# Design review: a minibinder against a DUF86 domain-containing protein

The target, a DUF86 domain-containing protein from the Bacteroidota/Chlorobiota group: MSNRDNQILLAILEAIDKIFSYVQNIKNIKEFGINNQVLDASLMNFVVIGELANKLSNEFRNEITTIDWSAIKGFRNIIAHDYFGVNTEEVWQIIHNELPKLKKEIQNIVDLNGNIQRPMF

The starting design, a 71-residue minibinder: MSRDEEIYERLLEALEEYPPYAWALRRIFEVNLDDSDPSEAYEAAFRLARFFAERGFPVPEEVREILEQLR

Predicted structure:
Amino acid sequence: MSNRDNQILLAILEAIDKIFSYVQNIKNIKEFGINNQVLDASLMNFVVIGELANKLSNEFRNEITTIDWSAIKGFRNIIAHDYFGVNTEEVWQIIHNELPKLKKEIQNIVDLNGNIQRPMF
Amino acid sequence: MSRDEEIYERLLEALEEYPPYAWALRRIFEVNLDDSDPSEAYEAAFRLARFFAERGFPVPEEVREILEQLR
Repeated sequence: MSNRDNQILLAILEAIDKIFSYVQNIKNIKEFGINNQVLDASLMNFVVIGELANKLSNEFRNEITTIDWSAIKGFRNIIAHDYFGVNTEEVWQIIHNELPKLKKEIQNIVDLNGNIQRPMF
Repeated sequence: MSRDEEIYERLLEALEEYPPYAWALRRIFEVNLDDSDPSEAYEAAFRLARFFAERGFPVPEEVREILEQLR
């Protein structure tokens, strides 16, 4: 994994954590759907995540099959092309059901890279 | 200061009261910054700012005015 790919992964983690920080005090789907500032900030970071994922090398994406790269790009495209039609309930479910899984997968990859100074053997 | 750098800084200043937007712009710039040539980083940041302004995201009017000057 290149240094550039590693920096991109760290940026994706930061964008995910920003989304979590924006929603941490939102109690439910109803509050999420009427808080336009939180919704807009969350959607912006999903666009950022999609842009960052596109900048990852093809080698890296081909190596990591546990992440659905096409789903990430697809959601960014939906936001980019139909912002006013984005389903707020679906966004809430992605934030709470899918985004933690993505964070865990990326964090594991970054943690393995951080152990370079102590080789496995 | 280059014209791209001046425009980029004006965008960040216009977005000071919109921290998530300013953060997104900085992050996209930094990820695209190459030691040999910063032009791609500026282009990526301007594309993202234009995306915010043109696709229904609420942004300050100053952002739209600044982006018109890129043409």

The site lies across the target's helices. Its middle is nonpolar, formed by Met44, Val47, Val48 and Leu52, with Arg4, Glu14 and Lys55 toward one side and Asp40, Ala80 and Tyr83 toward the other. The binder meets it with helices 2 and 3 and the loop that follows them.

Every gain or loss in binding described here, like every structure, comes from computation and not from experiment. Each round alters the running best, initially the starting design, and is judged against it.

## 1. E40K

Glu40, on binder helix 3, forms a salt bridge with target Lys55. Reversing its charge gives a poorer predicted binder, and the substitution is dropped. The variant cannot be placed reliably on the target. A likely reason is that an attraction has become a repulsion between two lysines.

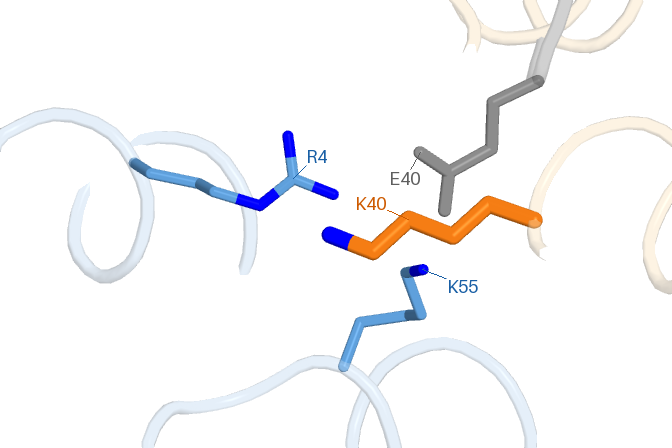
E40K is overlaid on the earlier design's pose, with the old side chain in gray, the new one in orange, and target Arg4 and Lys55 in blue. The close-ups each come from a single predicted structure, whose polar contacts are dashed; the text follows the consensus of the predictions, so the two can differ.

## 2. W23N

Trp23, on binder helix 2, lies against target Glu14, Ala15 and Lys18. With asparagine there, the design is a poorer predicted binder, so tryptophan stays. No dependable binding arrangement emerges. The small amide probably cannot cover the surface that the broad indole ring does.

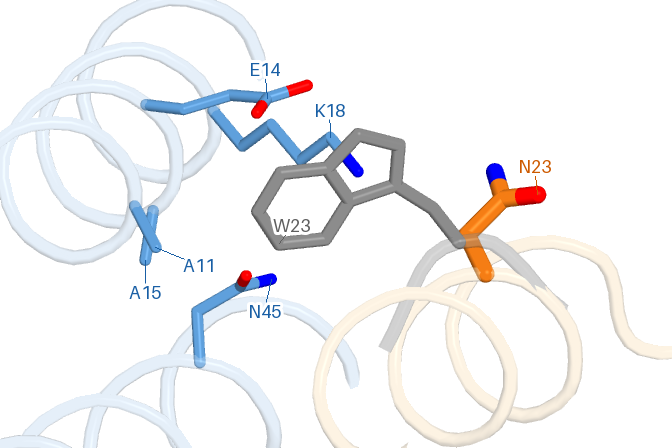
W23N is shown with target Ala11, Glu14, Ala15, Lys18 and Asn45.

## 3. R27V

Arg27, a turn further along binder helix 2, contacts target Ala11 and makes a salt bridge with Glu14. The valine variant is a better predicted binder and becomes the running best.

Val27 meets target Leu52. Binder Trp23 also reaches target Val48, and binder Phe57 reaches Asp40, while binder Pro20 leaves target Tyr22 and Ala41. A compact nonpolar side chain may let the helix settle against the hydrophobic middle, outweighing the lost salt bridge.

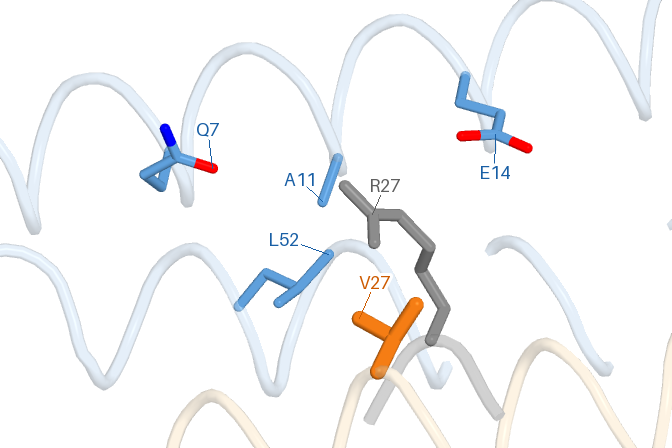
R27V appears beside target Gln7, Ala11, Glu14 and Leu52.

## 4. R55A

In the running best, Arg55 on binder helix 3 only grazes target Tyr83. Trimming it to alanine yields a comparable predicted binder, and arginine is retained.

Ala55 rests on target Ala80. Binder Pro20 regains target Tyr22 and Ala41, binder Ile28 moves from target Glu51 to Leu52, and binder Val31 loses target Lys55. The long side chain seems to add little in this setting.

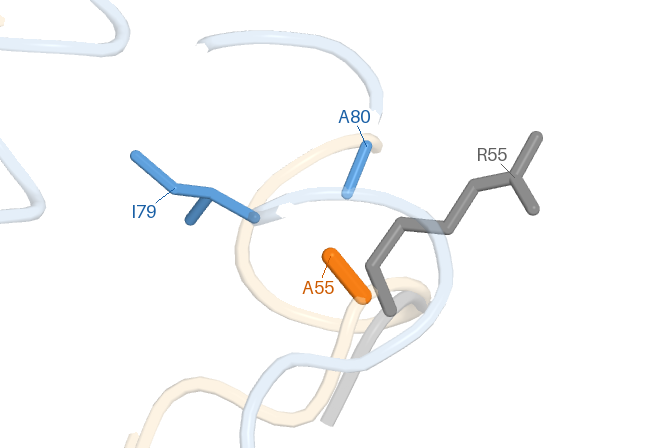
R55A is shown near target Ile79 and Ala80, with the old binder laid onto the new pose.

## 5. E30M/V31A

On binder helix 2, Glu30 brushes target Arg4, while Val31 makes a backbone hydrogen bond to Arg4 and nestles among target Ile8, Leu52 and Lys55. Together the substitutions make a far poorer predicted binder, and neither is kept.

The modelled complex is uncertain. Shrinking valine plausibly leaves a gap in the nonpolar packing, but its effect cannot be separated from that of the methionine.

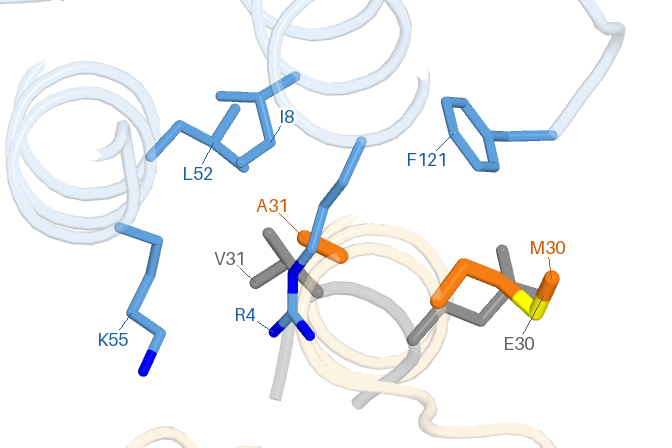
E30M/V31A is drawn with target Arg4, Ile8, Leu52, Lys55 and Phe121.

## 6. A24L

Ala24, on binder helix 2, is just within reach of target Val48. A far poorer predicted binder results from leucine, so alanine remains. The variant finds no convincing position on the target. There is probably room here for little more than a methyl group, and leucine may force the surfaces apart.

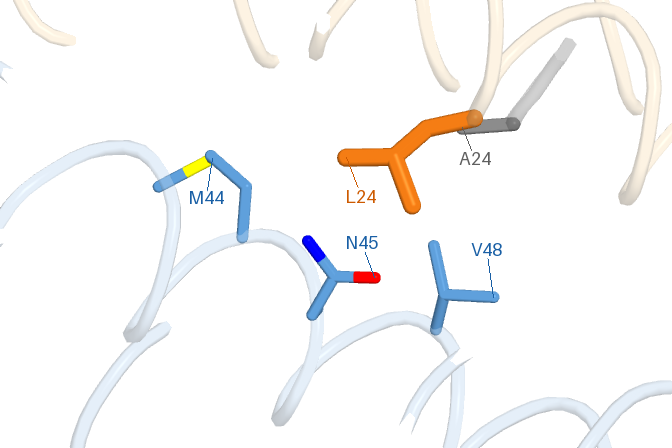
A24L is shown with target Met44, Asn45 and Val48.

## 7. L33G

Leu33, on binder helix 2, has no persistent contact with the target. The glycine variant is a far poorer predicted binder and is set aside. Its placement is unresolved, and interface contacts do not explain the loss. Glycine may destabilize the helix or remove packing within the binder.

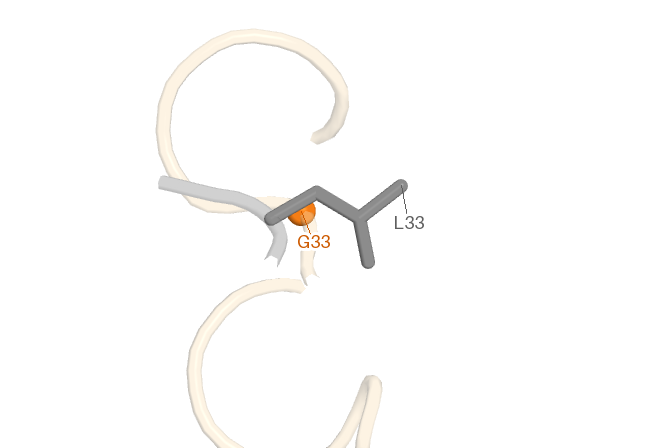
L33G is shown with no target residue close enough to draw.

## 8. E30R

Binder Glu30, at the fringe of target Arg4, now changes alone. Arginine makes the design a poorer predicted binder and is not adopted. Arg30 makes only glancing contact with target Ala11. Replacing a negative charge with a positive one near target Arg4 may be unfavorable even without close contact.

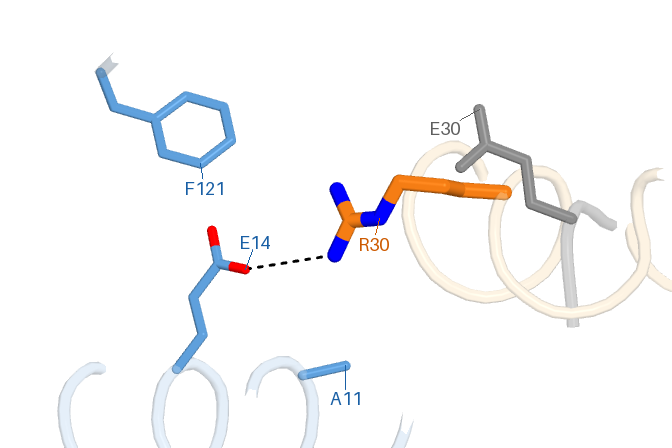
E30R appears with target Ala11, Glu14 and Phe121.

## 9. Y21M

Tyr21, early in binder helix 2, leans on target Met44. Methionine produces a far better predicted binder, and the running best now carries Y21M/R27V.

Met21 keeps the same partner, while binder Tyr18 joins it on Met44 and binder Pro20 recovers target Ala41. Binder Ile28 shifts from target Glu51 to Leu52, which binder Val27 gives up, and binder Val31 loses target Lys55. A slimmer, nonpolar side chain probably lets its neighbors close around Met44 as the rigid phenol ring does not.

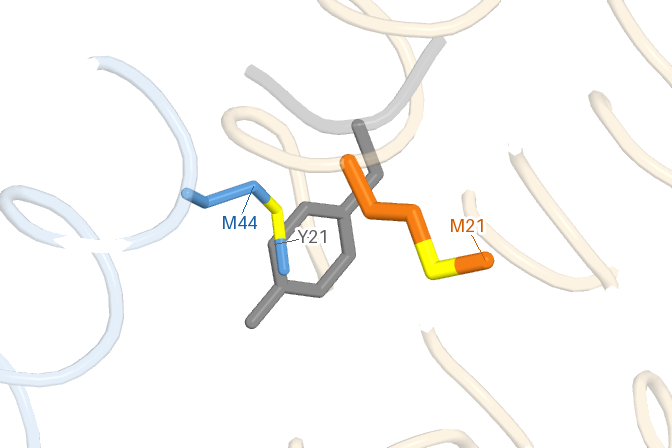
Y21M is shown next to target Met44.

## 10. R55L

Binder Arg55 now lies against target Ala80 and donates a hydrogen bond to its backbone. The leucine version is a poorer predicted binder, leaving the running best unchanged.

Leu55 still touches Ala80 but cannot make the hydrogen bond. That loss may contribute, though alanine also lacks the bond and is tolerated in round 4, so leucine's branched bulk may fit this spot awkwardly.

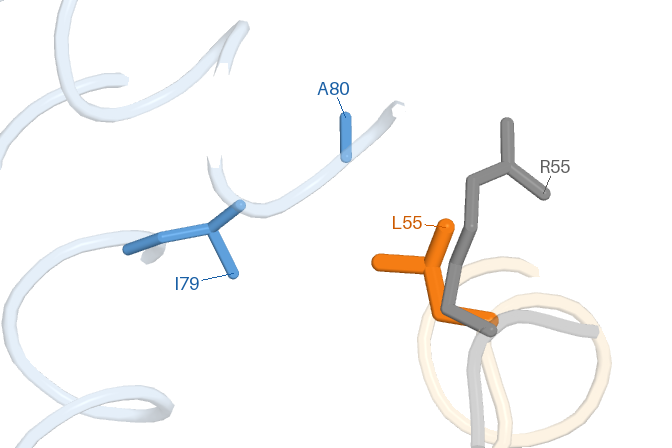
R55L is drawn beside target Ile79 and Ala80.

## 11. G56N

Gly56, in the loop after binder helix 3, skims target Tyr83 and Phe84. Asparagine gives a poorer predicted binder, and glycine stays. Asn56 makes fuller contact with both rings, so the contacts do not account for the result. The turn may need a backbone shape that glycine adopts more easily.

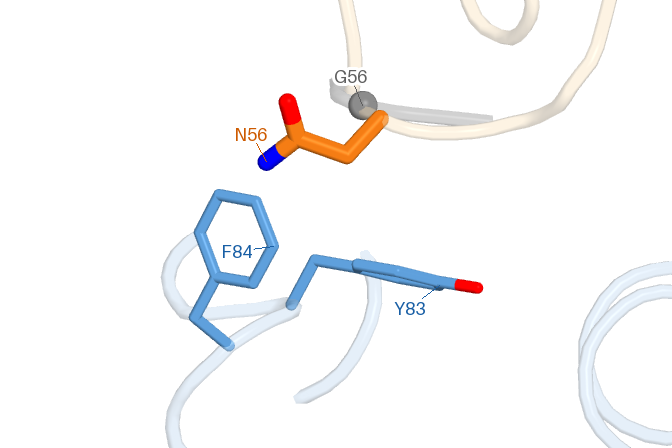
G56N is shown with target Tyr83 and Phe84.

## 12. M21Y/V31S

Binder Met21 contacts target Met44, and binder Val31 sits against target Ile8 and Leu52 with a backbone hydrogen bond to Arg4. The double variant is a far poorer predicted binder and is discarded.

It has no well-defined pose. Restoring tyrosine undoes the large gain of round 9, which could suffice to explain the loss. Polar serine also seems ill suited to Ile8 and Leu52, but its share is unknown.

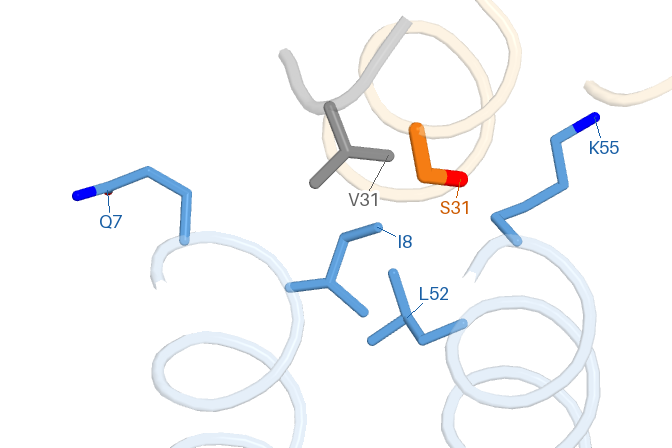
V31S appears among target Gln7, Ile8, Leu52 and Lys55.

## 13. F52R

Phe52, on binder helix 3, covers target Met44 and Val47. With arginine, the design is a far poorer predicted binder, so phenylalanine is kept.

Arg52 forms a salt bridge with target Asp40 and still touches Met44, but loses Val47. Among other shifts, binder Tyr18 leaves Met44 as binder Leu48 arrives, and binder Phe51 loses target Arg76. The salt bridge apparently cannot repay the cost of putting a charge into this nonpolar cluster.

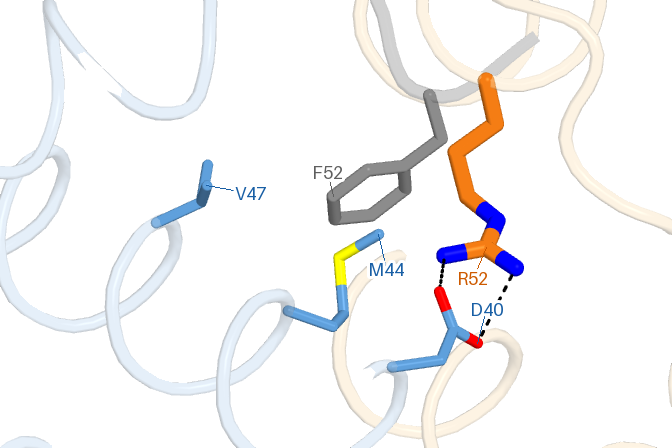
F52R is shown with target Asp40, Met44 and Val47.

## 14. F51L

The neighboring binder residue, Phe51, spans target Val47, Arg76 and Ala80. Leucine makes neither a better nor a poorer predicted binder, and the running best stands. Leu51 retains only Ala80, which suggests that the ring's extra reach contributes little.

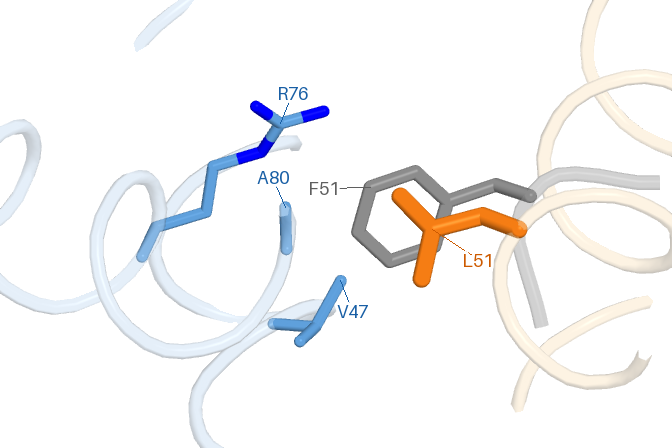
F51L is drawn with target Val47, Arg76 and Ala80.

## 15. D34L/R55A

Asp34, late in binder helix 2, has no lasting target contact, while binder Arg55 touches target Ala80 and hydrogen-bonds to its backbone. The pair gives a better predicted binder, and both substitutions enter the running best.

Leu34 lies against target Gln7, and Ala55 against Ala80. Binder Asp35 gains a salt bridge with target Arg4 and binder Phe57 gains contact with target Asp40, while binder Glu40 loses its bridge to target Lys55. The new packing at Leu34 is a plausible cause, since R55A alone is neutral in round 4. That test uses a different background, however, so neither substitution can be credited alone.

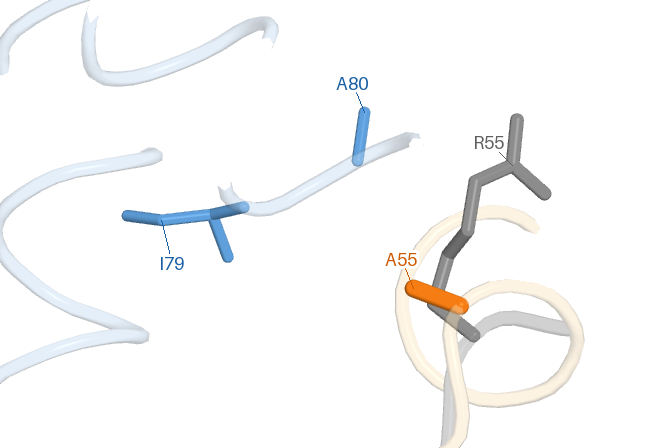
R55A is shown beside target Ile79 and Ala80.

## 16. M21L

Binder Met21 still rests on target Met44. The leucine variant is about as good a predicted binder, and methionine is retained. Leu21 holds the same contact, although binder Pro58 slips away from target Asp40. Taken with the tyrosine results, this suggests a preference for a medium-sized, nonaromatic hydrophobic residue.

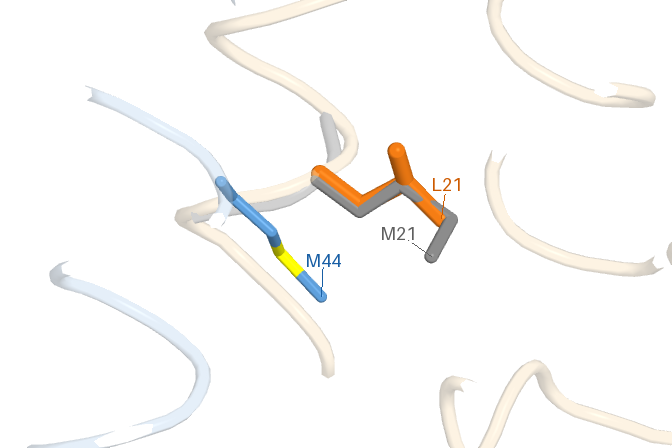
M21L appears next to target Met44.

## 17. F46L

Phe46, on binder helix 3, does not consistently touch the target. Changing it to leucine gives a far poorer predicted binder, which is dropped. The complex is no longer modelled with confidence, and target contacts offer no explanation. The ring may support the binder's own core and hold its helices in register.

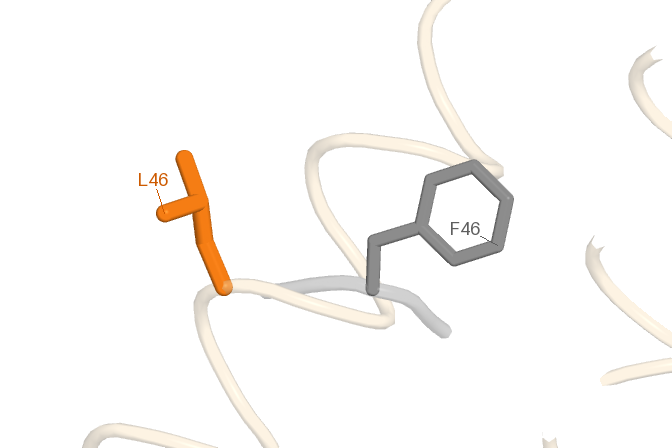
F46L is overlaid on the earlier design's pose, with no target residue near enough to draw.

## 18. P20V

Pro20, at the start of binder helix 2, meets target Tyr22 and Ala41. Valine leaves an essentially equivalent predicted binder, so proline stays. Val20 keeps both partners and adds target Met44, while binder Tyr18 loses Met44. One contact may simply replace the other.

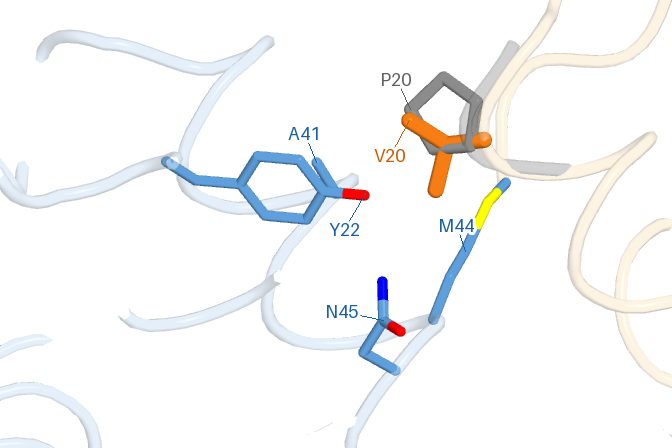
P20V is shown with target Tyr22, Ala41, Met44 and Asn45.

## 19. Y18F/D35Q

Tyr18, in the loop before binder helix 2, touches target Met44. Binder Asp35, at the far end of that helix, forms salt bridges with target Arg4 and Lys55. Substituting both yields a far poorer predicted binder, and neither change is carried forward.

No reliable pose is found. Losing the negative charge between two basic residues is a likely cause, but the missing tyrosine hydroxyl cannot be ruled out.

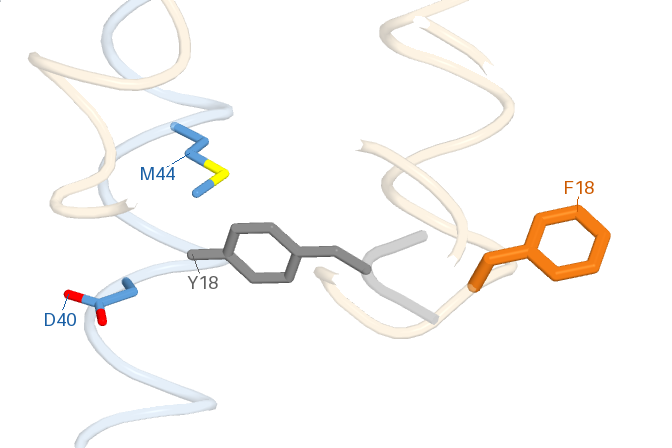
Y18F is overlaid on the earlier design's pose, near target Asp40 and Met44.

## The final design and what the target wants

The best design overall comes from round 15 and carries Y21M/R27V/D34L/R55A. It is a far better predicted binder than the starting design, and its interface is modelled with confidence.

Its sequence: MSRDEEIYERLLEALEEYPPMAWALRVIFEVNLLDSDPSEAYEAAFRLARFFAEAGFPVPEEVREILEQLR

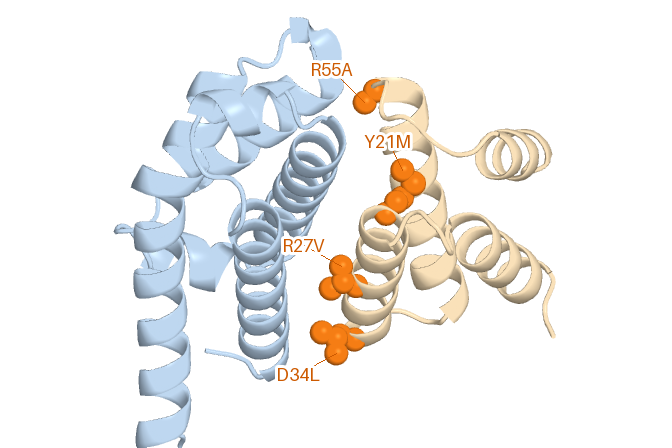
The whole final complex is shown with the target in pale blue, the binder in pale orange, and side chains that differ from the start as orange spheres.

The predictions favor a nonpolar enclosure for target Met44, supplied by binder Tyr18, Met21, Phe52 and Phe57. Binder position 21 does best with methionine or leucine, and position 52 with phenylalanine over arginine. Nearby positions are more forgiving, accepting proline or valine at 20 and phenylalanine or leucine at 51.

Along binder helix 2, they favor tryptophan at 23, which in the final model hydrogen-bonds to target Glu14 and extends to Val48. They also favor small alanine at 24 and valine over arginine at 27. Binder Ile28 and Val31 provide hydrophobic cover for target Leu52, although Val31 is never tested alone. Leucine at 34 and alanine at 55 are favored as a pair.

Near target Arg4 and Lys55, the predictions favor acidic binder residues, with Asp35 bridging both in the final model. They argue against positive charges at binder positions 30, 40 and 52, and against leucine's bulk at 24 or 55. They also favor preserving binder Leu33, Phe46 and Gly56, which have little or no contact with the target but probably maintain the shape that presents the interface.